# Side-chain edits in a minibinder against a Pseudomonas DUF1652 protein

The target was a DUF1652 domain-containing protein from the Pseudomonas syringae group, and the binder was a 67-residue miniprotein.

Target sequence: MYSKSDIQRVLETAFLPSRCECVVAENESFSVKLLNPDSGDIQLYVTGMPLAELSTSRSIARLVLSLKEQRDLMGQMSLSMRRMA

Starting binder: QNRVIFAALAGVPPDQLPEYKRKAAELIKFLKEKGENPRLIRQYEKVYENFDEFMDSSEYRAMLEAA

Predicted starting complex, target first:
Amino acid sequence: MYSKSDIQRVLETAFLPSRCECVVAENESFSVKLLNPDSGDIQLYVTGMPLAELSTSRSIARLVLSLKEQRDLMGQMSLSMRRMA
Amino acid sequence: QNRVIFAALAGVPPDQLPEYKRKAAELIKFLKEKGENPRLIRQYEKVYENFDEFMDSSEYRAMLEAA
């Protein structure tokens, strides 16, 4: 099973230059914030992930891919909202 | 009780998320009316649901109180 610090290190590497802040809550759920390193703005926030589901390198790699997909989708959606106005 | 909540804030302050969510709902409605690609609409609906779930969370409430 991967530790919080192991998961955080993988996410920080995968999302450079963004900063990564990870927390394990009392209910053993995992949260991660990806932050703009200059402004401190939150680019992506995921919460409620059971830590047990992040037990293998494969599951962590799937998390990274999911986060990148969601980030890209959110950017696309935001541009579309501006154009609709 | 544990669920994955994706919330891409994209630099949106926590107190502006209700308006952002409302605009996202308007976009989804607009795209449905224009016959946009159903796969893209489904992807946007998942993003909207993630906002909805995040805005029910204690983490979001804490962010609002800190703001």

The site combined a target strand and its flanking loops, spanning D41 to P50, with a methionine-rich helical surface running from L67 to M84. All structures and binding outcomes described here were computational predictions, with no experimental measurement behind them. Each variant was compared with the parent, meaning the best design up to that point.

## The paired strands

The first variant combined A7->S and Y44->M. Binder A7 had formed a backbone hydrogen bond with target Y45, while binder Y44 had rested against target L73 and M77. Predicted affinity was far lower, and no reliable binding pose emerged. A polar group on the strand or the loss of an aromatic ring could have been responsible.

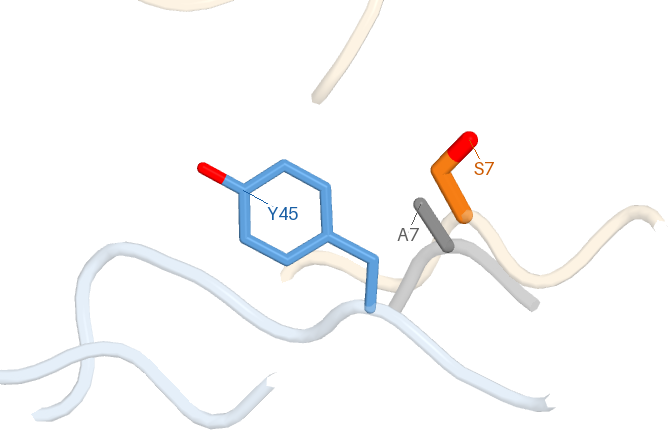
A7->S near target Y45, with the old side chain in gray, the new one in orange and target residues in blue. These views use one predicted model apiece and draw its polar contacts as dashes; the text follows the consensus of the predictions, so the two can differ.

I5->F changed a binder residue that had packed against target T47 and hydrogen-bonded to its backbone. The variant performed about as well as the parent in silico and was not kept. Phenylalanine only grazed target Y45 and V46, so its added bulk apparently found little use.

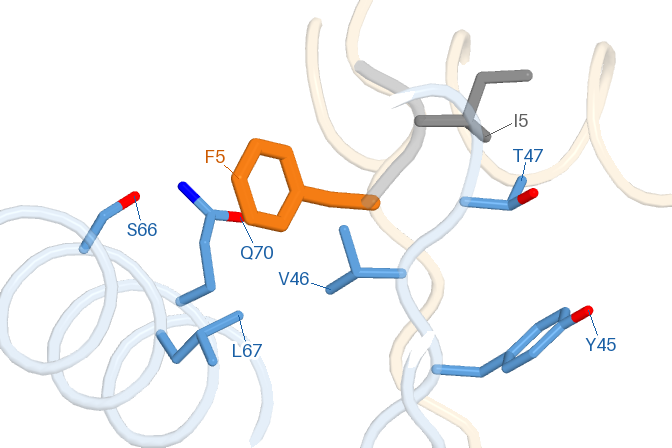
I5->F with target Y45, V46, T47 and Q70.

F6->I and A7->V were introduced together. Binder F6 had contacted target V46, L67 and Q70, and A7 had paired with the backbone of target Y45. This variant was predicted to bind better and became the parent. I6 retained V46 and Q70, and V7 preserved the hydrogen bond. Both new residues are beta-branched, a shape that favors strands and may have steadied the pairing, although their contributions were not separated.

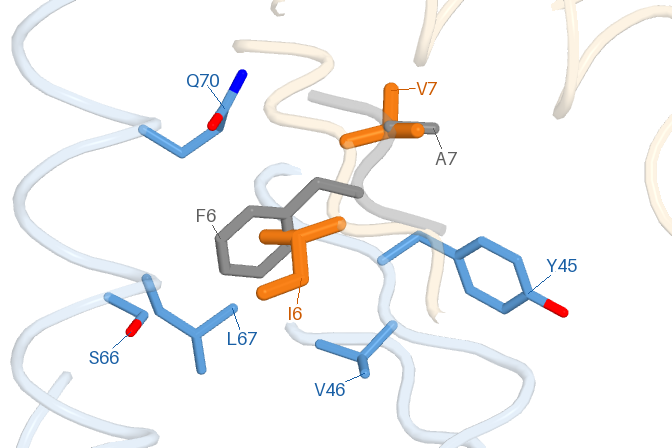
F6->I and A7->V with target Y45, V46, L67 and Q70.

## The binder helices and the loop after the strand

A10->V was paired with L27->P. Binder A10 had touched target M74 and bonded to the backbone of target Q43; binder L27 had lain against target M77, S80, M81 and M84. The pair underperformed severely in silico, giving no dependable pose. Proline probably disrupted the first helix, but valine might also have crowded the loop.

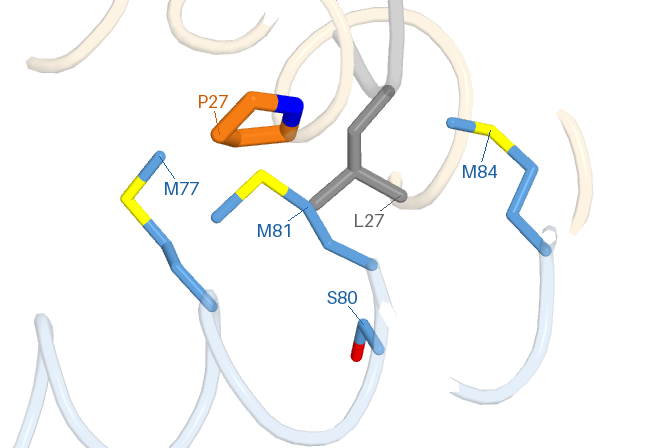
L27->P, overlaid on the parent's pose, with target M77, S80, M81 and M84.

Q43->D and E59->R altered two binder helices, where Q43 had contacted target L73 and E59 target Y45. Predicted affinity fell steeply, and the binder could not be placed with confidence. Aspartate would put a charge beside a hydrophobic leucine, while arginine might repel target K33, with which E59 had formed a salt bridge in the starting design. Either explanation remained possible.

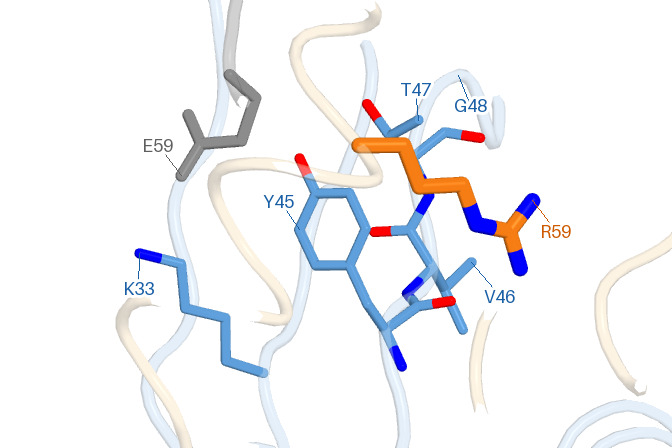
E59->R, overlaid on the parent's pose, with target K33, Y45 and T47.

E26->N removed a charge from a binder position that had only brushed target M84. Predicted affinity was essentially unchanged, and the parent stood. Asparagine stayed equally peripheral, suggesting that this position mattered little. Elsewhere, binder I6 lost contact with target Q70.

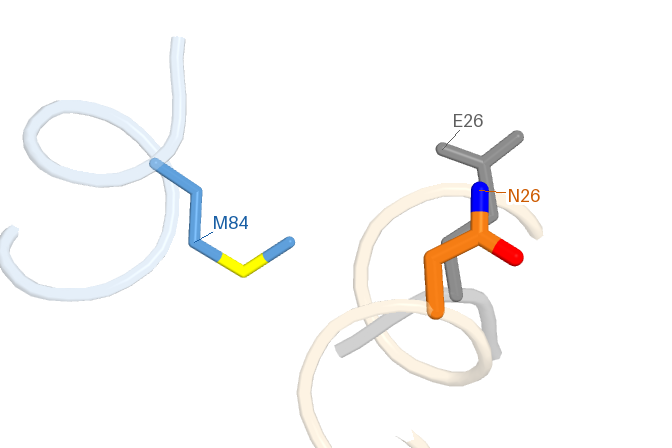
E26->N beside target M84.

E59->P replaced the binder glutamate lying against target Y45. The variant was predicted to bind about as well and was set aside. Proline still packed against the tyrosine, implying that a negative charge was not required here.

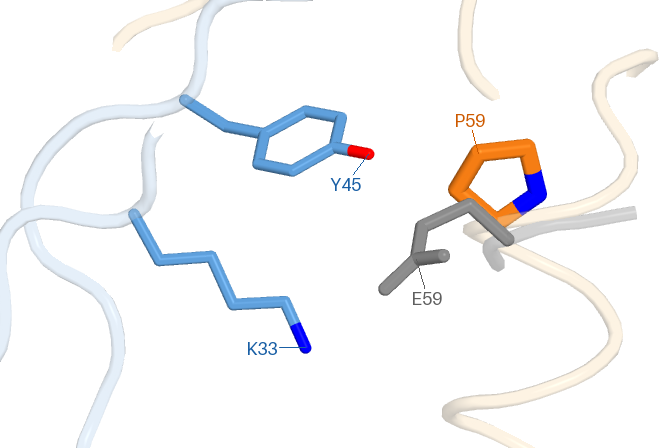
E59->P with target K33 and Y45.

In F30->L, the binder ring that had rested on target M84 gave way to an aliphatic side chain. No clear difference appeared in silico, so the parent was retained. Leucine maintained the contact, which evidently did not depend on aromaticity.

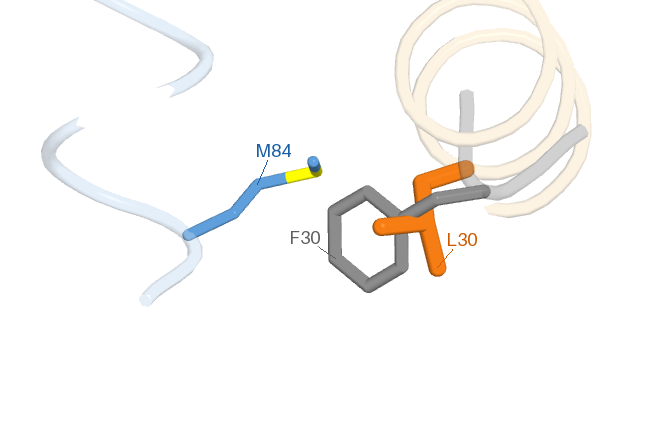
F30->L beside target M84.

E26->N was then combined with M63->Q. Binder E26 had been at the fringe of target M84, and binder M63 had touched target K33, I42 and Y45. Predicted affinity remained level, and neither edit was adopted. N26 stayed marginal, and Q63 reached only I42. Binder Y44 lost target L73, but binder I6, A24 and E59 gained target L67, M77 and K33, respectively, perhaps offsetting the losses.

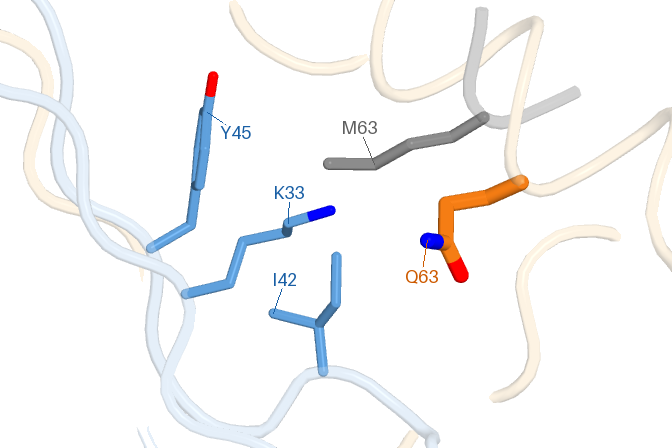
M63->Q with target K33, I42 and Y45.

F51->W enlarged a binder ring that had packed against target M74. The variant was predicted to bind far worse and lacked a credible pose. The larger indole probably did not fit the space that phenylalanine had occupied.

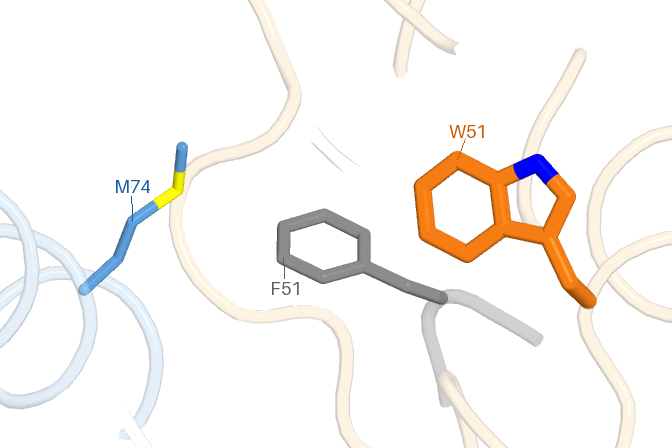
F51->W, overlaid on the parent's pose, with target M74.

## Around target M74 and M77

A10->G removed the binder methyl group that had touched target M74, at a loop position bonded to the backbone of target Q43. The variant outperformed the parent in silico and replaced it. Glycine kept the hydrogen bond but lost M74, and binder I6 lost target Q70. The contacts therefore did not explain the gain; glycine may have allowed a less strained loop conformation.

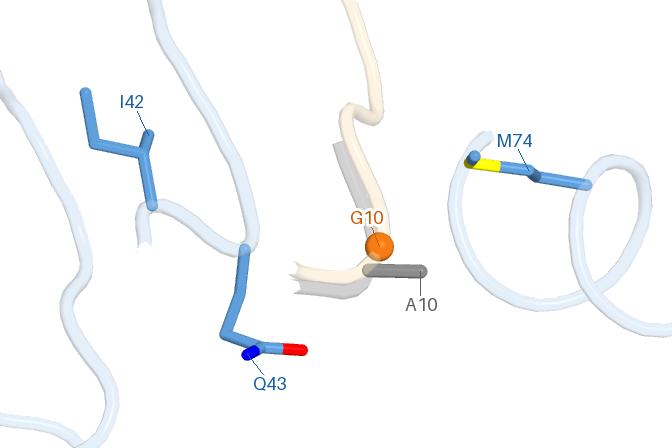
A10->G with target I42, Q43 and M74.

V47->L lengthened a side chain in the binder's second helix that had contacted target L73 and M77. Predicted affinity was higher, and this variant became the parent. Leucine also reached target M74, while binder Y20, A24 and F51 all gained contact with target M77. It likely filled the hydrophobic patch more completely, and leucine also suits helices better than valine does.

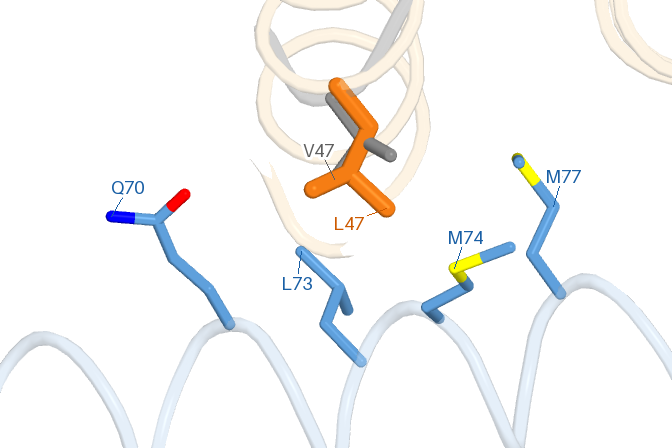
V47->L with target Q70, L73, M74 and M77.

F30->A cut back the binder side chain resting on target M84 to a methyl group. The variant roughly matched the parent in silico and was not carried forward. Alanine scarcely reached M84. Together with the leucine result, this suggested that the contact contributed little.

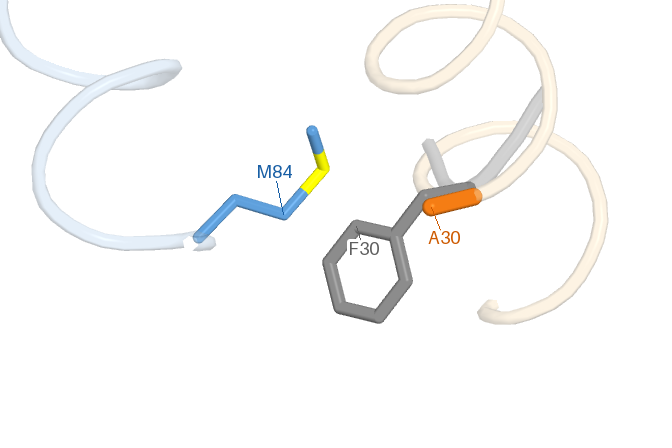
F30->A beside target M84.

L9->H accompanied L27->M. Binder L9 had packed against target I42 and bonded to the backbone of target Q43, while binder L27 had covered target M77, S80, M81 and M84. Predicted affinity was much lower, with no trustworthy pose. Polar histidine may have suited I42 poorly, or flexible methionine may have packed less well than leucine; the variant could not distinguish these.

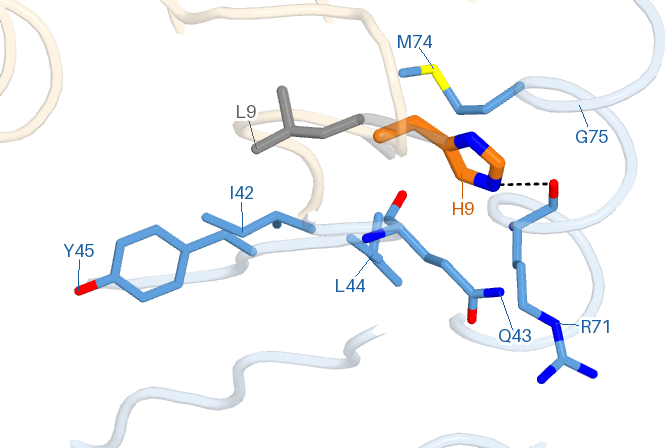
L9->H with target I42, Q43, L44 and M74.

## The binder's N-terminal segment

R3->A was combined with the reversion V7->A. Binder R3 had only skimmed target T47 and G48, whereas binder V7 had both packed against target Y45 and bonded to its backbone. The variant underperformed by a wide margin in silico. A3 remained peripheral, and A7 kept the hydrogen bond but lost the packing. Binder Y44 lost a hydrogen bond to target Q76, and binder M63 lost target I42. New contacts from binder I6 to target Q70 and binder E59 to target T47 did not appear to compensate. Loss of valine was a plausible cause, though R3->A could not be excluded.

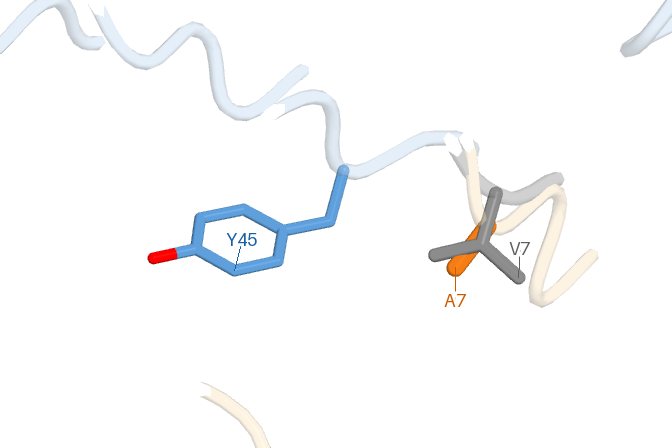
V7->A beside target Y45.

I5->W placed a large ring where binder isoleucine had packed against and hydrogen-bonded with target T47. The variant was predicted to bind worse and was discarded. Tryptophan kept both interactions, and binder V4 gained target G48, but binder V7 lost its packing on target Y45 and binder Y44 its hydrogen bond to target Q76. Since phenylalanine had been tolerated, the still larger indole may have shifted the binder unfavorably.

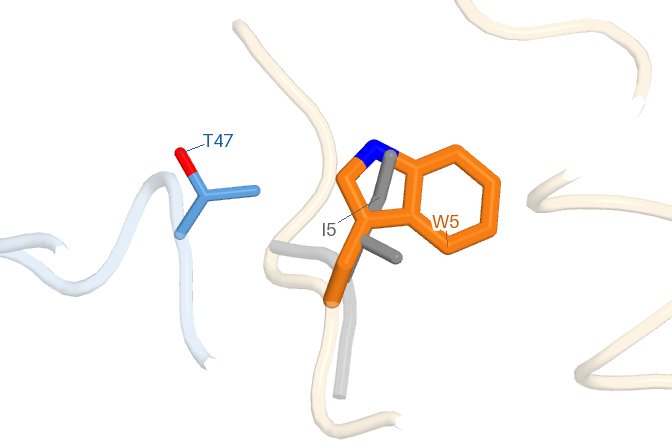
I5->W beside target T47.

## The assembled interface

The best design was the V47->L variant, which also carried F6->I, A7->V and A10->G. It was predicted to bind far better than the starting design, and its interface was modelled with confidence.

Final binder: QNRVIIVALGGVPPDQLPEYKRKAAELIKFLKEKGENPRLIRQYEKLYENFDEFMDSSEYRAMLEAA

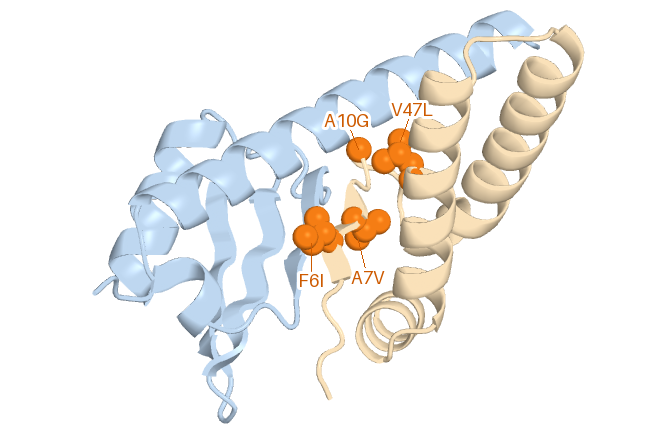
The final complex, with the target in pale blue, the binder in pale orange and side chains differing from the start as orange spheres.

## What the target wants from a binder

The predictions favored a binder strand and loop that hydrogen-bonded to the backbone of target I42, Q43, Y45 and T47. The preferred arrangement had beta-branched hydrophobic residues at binder positions 5 to 7, followed by glycine at position 10.

On the target's helical surface, they favored close hydrophobic packing around L73, M74, M77 and M81. Binder L47 and F51 had the clearest support, with Y20, L27 and Y44 completing the modelled patch. Binder positions 26, 30, 59 and 63 tolerated the milder or neutral replacements E26->N, F30->L or A, E59->P and M63->Q without predicted benefit.

The predictions argued against tryptophan at binder positions 5 and 51. Further cautions came only from paired edits and were less certain: small or polar residues at position 7, histidine at 9, valine at 10, replacement of R3, L27 or Y44, aspartate at 43 and arginine at 59.